The target was 50S ribosomal protein L25 from Actinomycetes.

Target sequence: MSEEIKLVVQQRTEFGKGAARRARRAGKIPAVLYGHGTEPKHLSLPAIEFARVIREHGRNAVLTLDIEGDKPQLALTKSIQVHPLKNYIEHVDLLLGQRGERVGGKGPGPF

Starting minibinder, 70 residues: SEVEERFEELIERARREGPSDEALWEEMVAYIEEVAAALGGESEEAEEIIDDLYALAFRYMWLAIVLHQQ

Here is the predicted structure of the unmutated complex.
Amino acid sequence: MSEEIKLVVQQRTEFGKGAARRARRAGKIPAVLYGHGTEPKHLSLPAIEFARVIREHGRNAVLTLDIEGDKPQLALTKSIQVHPLKNYIEHVDLLLGQRGERVGGKGPGPF
Amino acid sequence: SEVEERFEELIERARREGPSDEALWEEMVAYIEEVAAALGGESEEAEEIIDDLYALAFRYMWLAIVLHQQ
């Protein structure tokens, strides 16, 4: 029985260096949600809440994304890209999840 | 550095007095804005320095949340 891990996110409508700078200064992490042949959805994650999810559930947590202006989506954190020199979280890749499918395989663990 | 010492001080106070993580972030932002005002310029170089301060604040917040550092 999985516990729902909910994260309220916003769709990104502005792009580029200036928009990314403003978002970081507002405590947001840029992300992209993709997979299964769908159009990528560009999101803005609340950094502090995302950090709490990582602390409590690890980097392999299955998330329920409550997307403002859209229907909720299941997602897996595929990668967290850290700036190699400045050590801040630069971007998060989220992979669309599927309800009713087994998550993971025969492997040892979520990482 | 003096910025790192300030961020550590803010984190220790938050743990002792219990401000939320969001309130702690706002205090760090306020300090960054004070430093930004002292820089004076609006050049790309000044903006990169401010970005570095926000990156440092994110790092300290991440460590405080994920690792519970003192």
């Amino acid at each position: 029985m999985s516990e729902e891990i909910k994260l309220v996110v916003q769709q990104r409508t502005e792009f580029g260096k200036g928009a990314a700078r403003r978002a970081r200064r507002a405590g947001k992490i840029p992300a992209v949600l993709y997979g299964h042949g769908t159009e990528p959805k560009h999101l803005s994650l609340p950094a502090i809440e995302f950090a709490r999810v990582i602390r409590e559930h690890g980097r392999n947590a299955v998330l329920t994304l409550d997307i403002e202006g859209d229907k909720p989506q299941l997602a897996l954190t595929k990668s967290i890209q850290v700036h190699p020199l400045k050590n801040y979280i630069e971007h998060v890749d989220l992979l669309l999840g599927q309800r009713g499918e087994r998550v993971g395989g025969k492997g040892p663990g979520p990482f | 550095s003096e910025v790192e010492e300030r961020f550590e001080e803010l984190i220790e106070r938050a743990r002792r007095e219990g401000p939320s993580d969001e309130a702690l972030w706002e205090e760090m932002v306020a300090y960054i804005e004070e430093v930004a005002a002292a820089l004076g310029g609006e050049s790309e170089e000044a903006e990169e320095i401010i970005d570095d301060l926000y990156a440092l604040a994110f790092r300290y917040m991440w460590l405080a949340i994920v690792l519970h550092q003192q």

Nothing here was measured: every structure and outcome came from computational prediction.

## Design 1: position 58

Asparagine in place of Phe58, in the binder's third helix, made a far better predicted binder. Phenylalanine had rested against target Ala47, whereas asparagine formed a hydrogen bond to the backbone of target Arg24. A small amide probably suited this spot because it could satisfy a backbone polar group. This design became the running best.

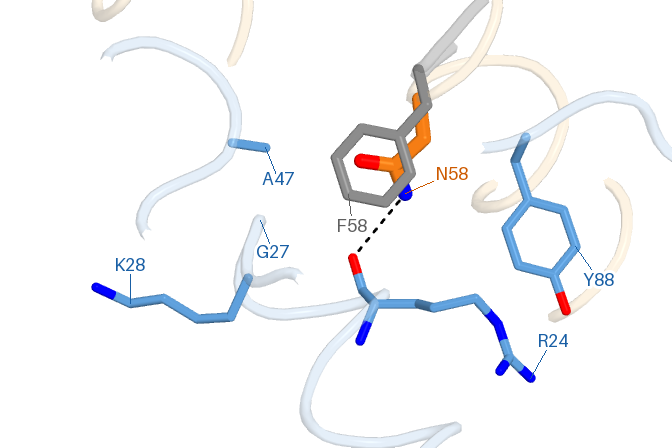
Asparagine (orange) in place of Phe58 (gray), with target residues including Arg24 and Ala47 in blue. In every panel, a dashed line is a polar contact in that particular model; some don't hold up in repeat predictions, and the text doesn't count them.

## Design 2: position 65

With tyrosine in place of Ile65, late in the third helix, predicted affinity was much lower than for the running best. Isoleucine had nestled against target Ile48, Ala51 and Arg52, and the variant could not be placed reliably on the target. The ring may have been too bulky, and isoleucine stayed.

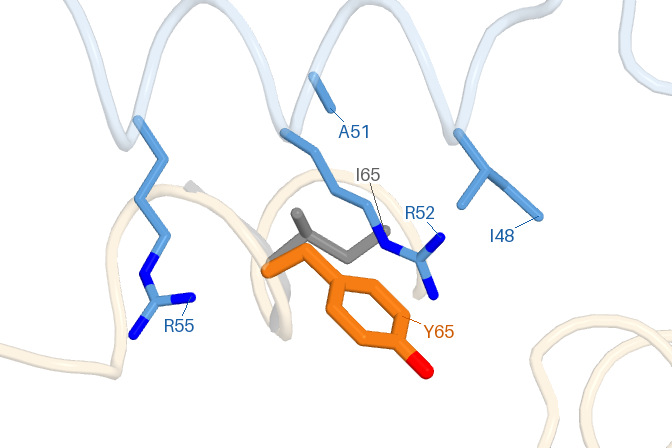
Tyrosine in place of Ile65, with target Ile48, Ala51, Arg52 and Arg55.

## Design 3: position 62

Tyrosine in place of Trp62, also in the third helix, was predicted to impair binding severely. Tryptophan had covered a hydrophobic patch of target Phe50, Ala51, Ile54, Ile80, Ile89 and Phe111. Tyrosine reached all but Phe111, and binder Trp25 lost touch with target Ile48. Despite new contacts elsewhere, the smaller, more polar ring seemed a poorer fit, and the running best was unchanged.

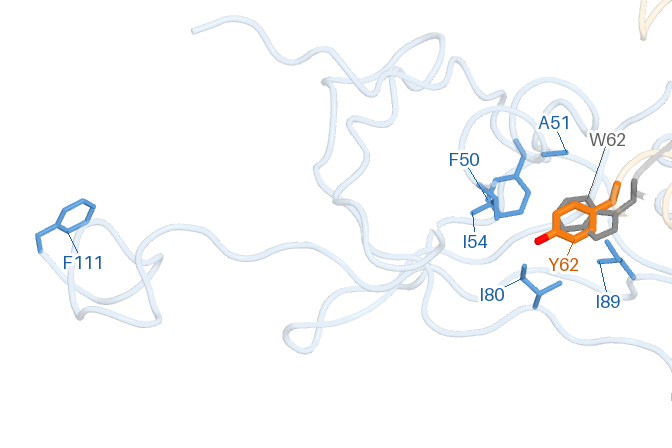
Tyrosine in place of Trp62, with target residues including Phe50, Ile89 and Phe111.

## Design 4: position 21

Isoleucine in place of Asp21, in the second helix, gave a much poorer predicted binder and was dropped. Aspartate had touched target Ile48 and formed a salt bridge with target Arg52. No dependable binding arrangement emerged with isoleucine, perhaps because a hydrocarbon side chain could not replace that charge pairing.

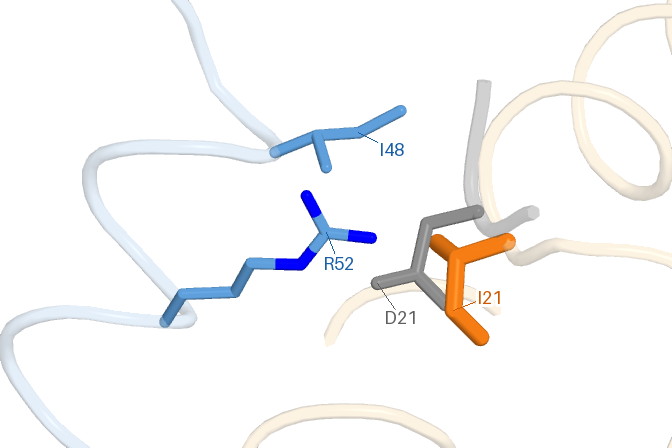
Isoleucine in place of Asp21, with target Ile48 and Arg52.

## Design 5: position 54

Leucine in place of Tyr54, midway along the third helix, was predicted to be very harmful. Both side chains lay against target Arg25, but with leucine, binder Ile50 and Asp51 lost their contacts to that arginine and Asn58 lost its hydrogen bond. New polar contacts to target Arg24 and Asn87 apparently did not compensate. Tyrosine, which may have helped position its neighbours, was retained.

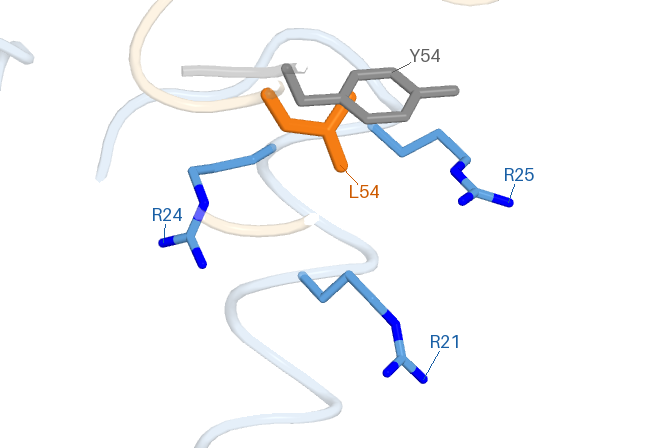
Leucine in place of Tyr54, with target Arg21, Arg24 and Arg25.

## Design 6: position 52

Glutamate in place of Asp52, in the third helix, left predicted affinity about the same. The longer acid kept the salt bridge to target Lys86 and also leaned against it, suggesting that charge mattered more here than reach. With no clear gain, the running best kept aspartate.

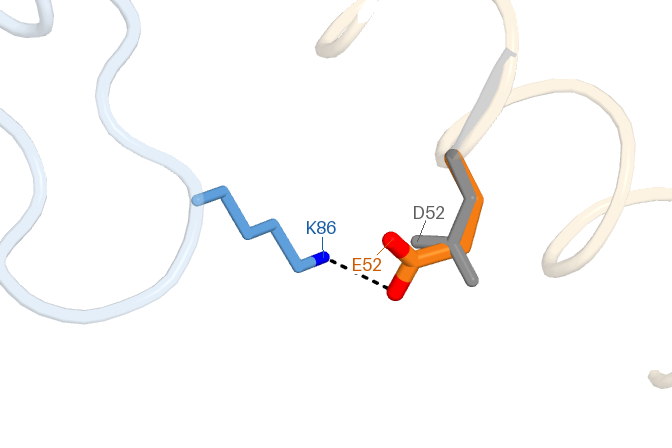
Glutamate in place of Asp52, with target Lys86.

## Design 7: position 25

In the second helix, leucine in place of Trp25 lowered predicted affinity sharply. Tryptophan had spanned target Gly27 and Ile48, while leucine reached only Ile48. Glycine leaves backbone exposed, and a broad, flat ring was probably better able to cover it. The substitution was discarded.

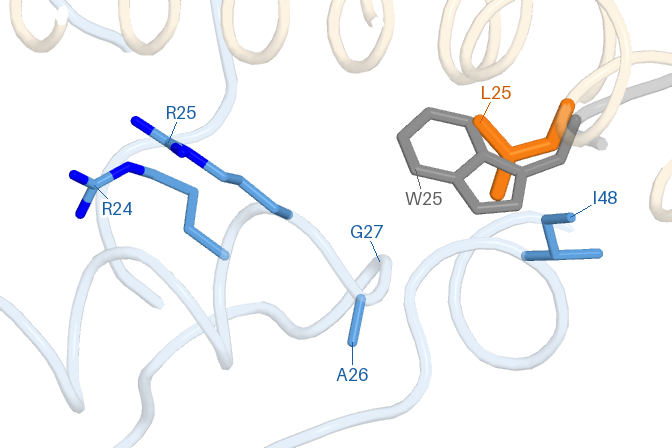
Leucine in place of Trp25, with target residues including Gly27 and Ile48.

## Design 8: positions 21 and 62

Tyrosines in place of both Asp21 and Trp62 produced a poorer predicted binder, and the pair was set aside. Tyr21 still touched target Ile48 but gave up the salt bridge to Arg52, and Tyr62 met only Ala51, Ile54 and Ile89 of the target's hydrophobic patch. These losses did not explain why the setback was milder than with Tyr62 alone.

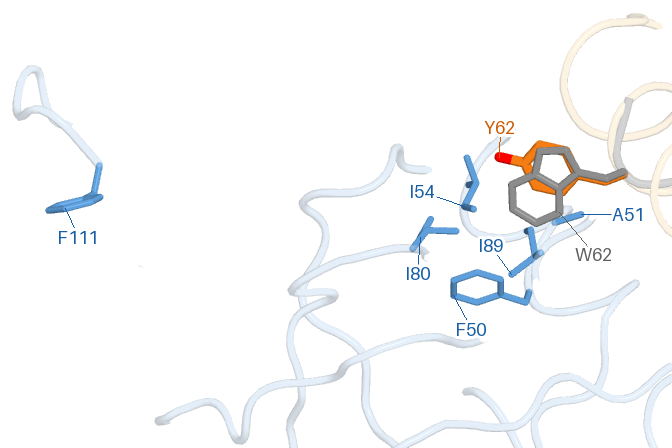
Tyrosine in place of Trp62, with target residues including Ala51, Ile54 and Ile89.

## Design 9: position 54

Tryptophan in place of Tyr54 was predicted to impair binding, though less than leucine had. It too lay against target Arg25, and binder Ile50 again lost contact with that residue, but the Asn58 hydrogen bond survived. The position seemed to prefer an aromatic ring of tyrosine's size, and tyrosine remained.

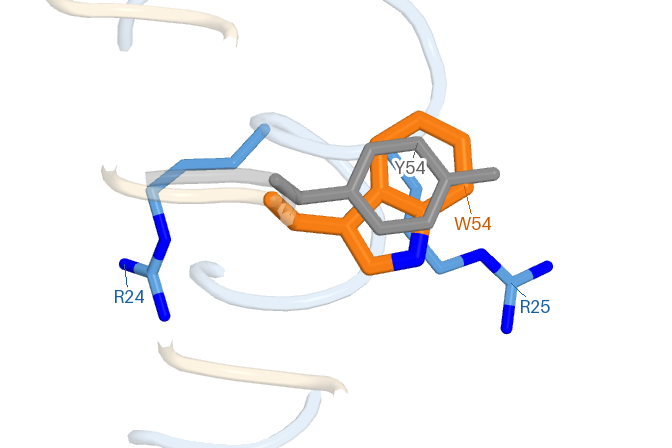
Tryptophan in place of Tyr54, with target Arg24 and Arg25.

## Design 10: positions 62 and 69

With tyrosine in place of Trp62 and proline in place of Gln69, in the loop at the binder's end, predicted affinity was higher. Tyr62 touched only target Ala51 and Ile89, much less of the patch than tryptophan had. Gln69 had made no lasting contact, and proline merely grazed target Arg55.

Tyr62 alone had been predicted to be very harmful in the same background, so proline appeared to make the difference, although it was never tried alone. The contacts did not show why; its rigid ring may have reshaped the chain's end. Both substitutions entered the running best.

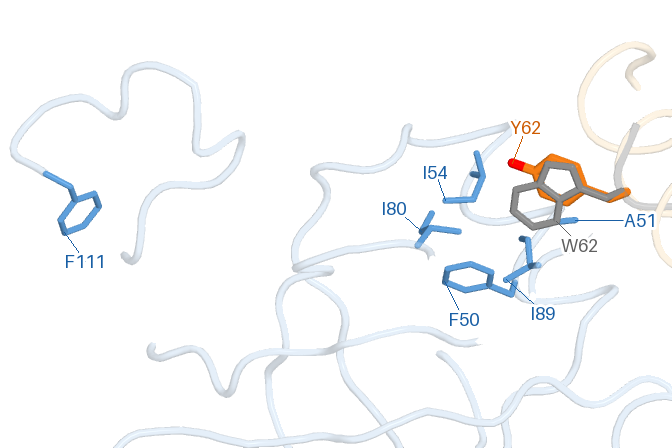
Tyrosine in place of Trp62, with target residues including Ala51 and Ile89.

## Design 11: position 51

Tryptophan in place of Asp51, in the third helix, made a far poorer predicted binder than the new running best. Aspartate had formed salt bridges with target Arg21 and Arg25. Tryptophan spread over target Ala20, Arg21, Arg24 and Tyr88, but those bridges vanished, as did the ones from binder Glu44 and Glu47. Extra packing was probably a poor trade for charge pairing on so basic a surface, and aspartate stayed.

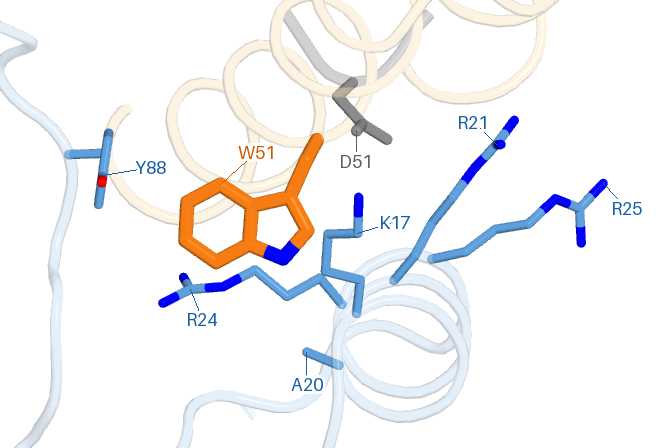
Tryptophan in place of Asp51, with target residues including Arg21, Arg24, Arg25 and Tyr88.

## Design 12: positions 54 and 65

Glutamine in place of Tyr54, together with aspartate in place of Ile65, was predicted to be highly harmful, and neither was kept. Tyrosine had covered target Arg25, and isoleucine had sat against target Ile48, Ala51 and Arg52. The modelled complex became too uncertain to interpret. Lost nonpolar packing was a plausible cause, but neither substitution could be singled out.

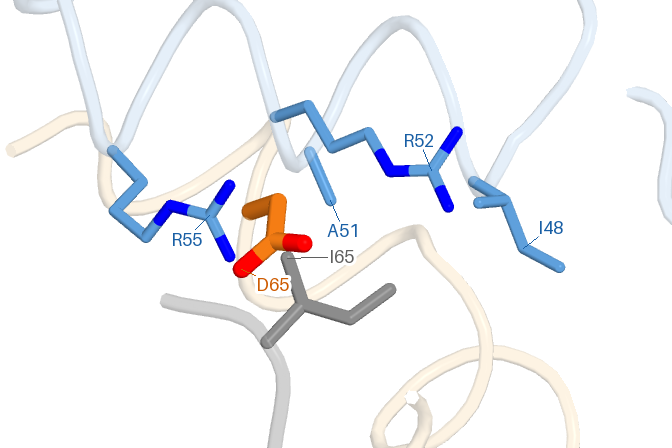
Aspartate in place of Ile65, overlaid on the earlier design's pose, with target Ile48, Ala51, Arg52 and Arg55.

## Design 13: positions 47 and 61

Aspartate in place of Glu47 and leucine in place of Met61, both in the third helix, gave much lower predicted affinity. Glutamate had held target Arg25 through a salt bridge and a backbone hydrogen bond, while the shorter aspartate hardly reached it. Leucine kept methionine's contact with target Ile48, and binder Glu44 lost its bridge to target Arg21. The shortened acid was a possible cause, but the substitutions were not tested separately. Both were dropped.

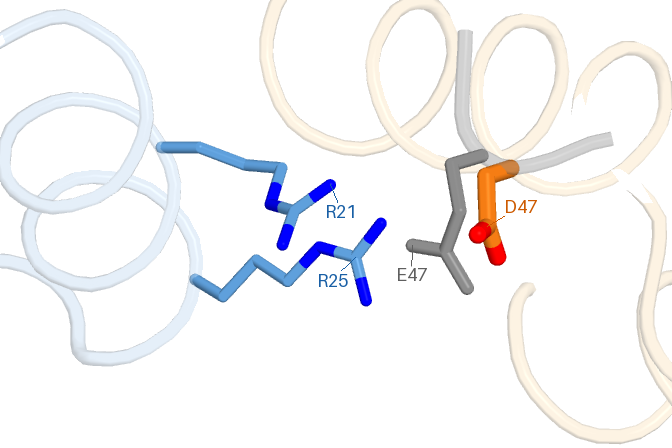
Aspartate in place of Glu47, with target Arg21 and Arg25.

## Design 14: position 59

Tyrosine in place of Arg59, in the third helix, was predicted to impair binding greatly. Arginine had touched only target Asn87, and tyrosine added Val82, Tyr88 and Ile89. Among several changes elsewhere, binder Glu44 lost its bridge to target Arg21 and binder Glu22 left target Ile48. The ring may have gained local packing by shifting the wider interface. Arginine was retained.

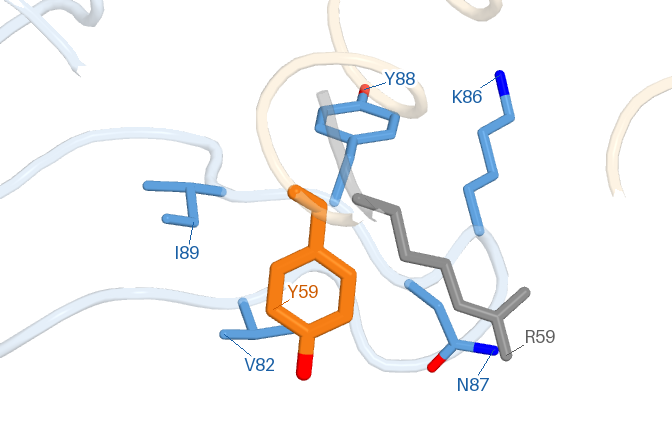
Tyrosine in place of Arg59, with target residues including Val82, Asn87, Tyr88 and Ile89.

## Design 15: position 66

Glutamate in place of Val66, near the end of the third helix, yielded a much poorer predicted binder and was rejected. Valine had rested on target Ala51, and the variant found no convincing position on the target. Burying a charge against that nonpolar residue was probably costly.

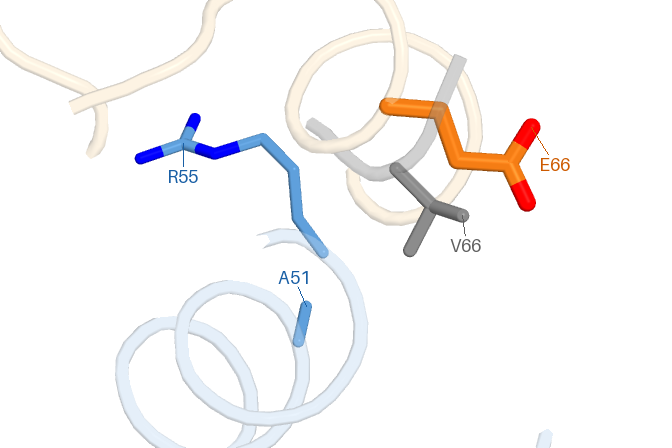
Glutamate in place of Val66, overlaid on the earlier design's pose, with target Ala51 and Arg55.

## Design 16: position 55

Isoleucine in place of Ala55, in the middle of the third helix, was predicted to improve binding. It kept alanine's contacts with target Lys86 and Tyr88 and also reached Arg24, probably filling spare room. Binder Asp51 switched a salt bridge from target Arg25 to Arg24, which binder Tyr54 now touched too, and binder Glu44 gained a bridge to target Lys17. These gains seemed to outweigh a looser hold on Arg25, and the substitution was kept.

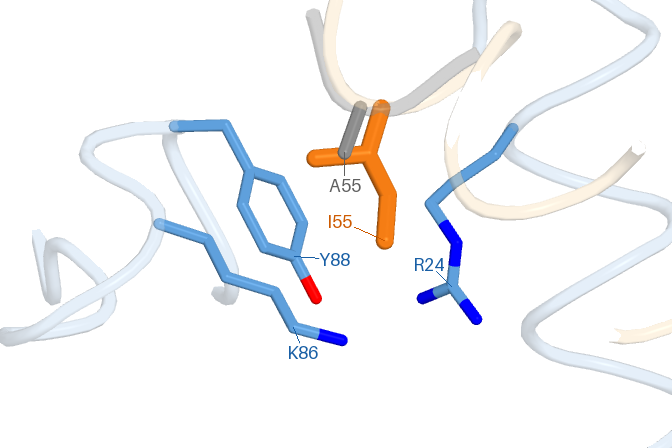
Isoleucine in place of Ala55, with target Arg24, Lys86 and Tyr88.

## What the predictions favored

The best design overall was design 16, which carried Ile55, Asn58, Tyr62 and Pro69. It was a far better predicted binder than the start, with a confidently modelled interface.

Final sequence: SEVEERFEELIERARREGPSDEALWEEMVAYIEEVAAALGGESEEAEEIIDDLYILANRYMYLAIVLHPQ

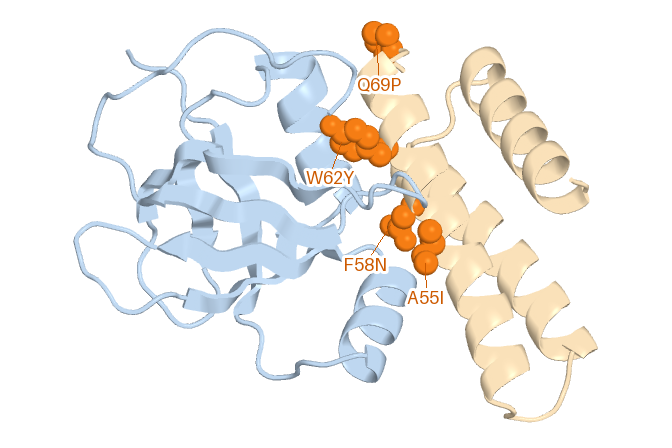
The final complex, with the target in pale blue, the binder in pale orange and side chains that differ from the start as orange spheres.

Opposite the target's basic residues, the predictions favored acids: binder Glu44, Glu47 and Asp51 facing the stretch from target Lys17 to Arg25, Asp21 facing target Arg52, and either acid at position 52 facing target Lys86. Around target Arg24, they favored tyrosine at binder position 54, isoleucine over alanine at 55 and a small hydrogen-bonding amide at 58, which brought the largest single gain.

For nonpolar packing, they favored a broad ring at binder position 25, over target Gly27 and Ile48, and compact hydrophobic side chains at 65 and 66, beside target Ala51. At position 62, tyrosine beat tryptophan only alongside Pro69. In the final model it reached target Pro110 and Phe111 and formed a hydrogen bond to the Pro110 backbone.

The predictions argued against trading salt-bridging acids for hydrophobic side chains, shrinking Trp25, putting a charge at 66 or placing tyrosine at 59 or 65. A side chain that touched more of the target could still lower predicted affinity, so each substitution had to be judged across the whole interface.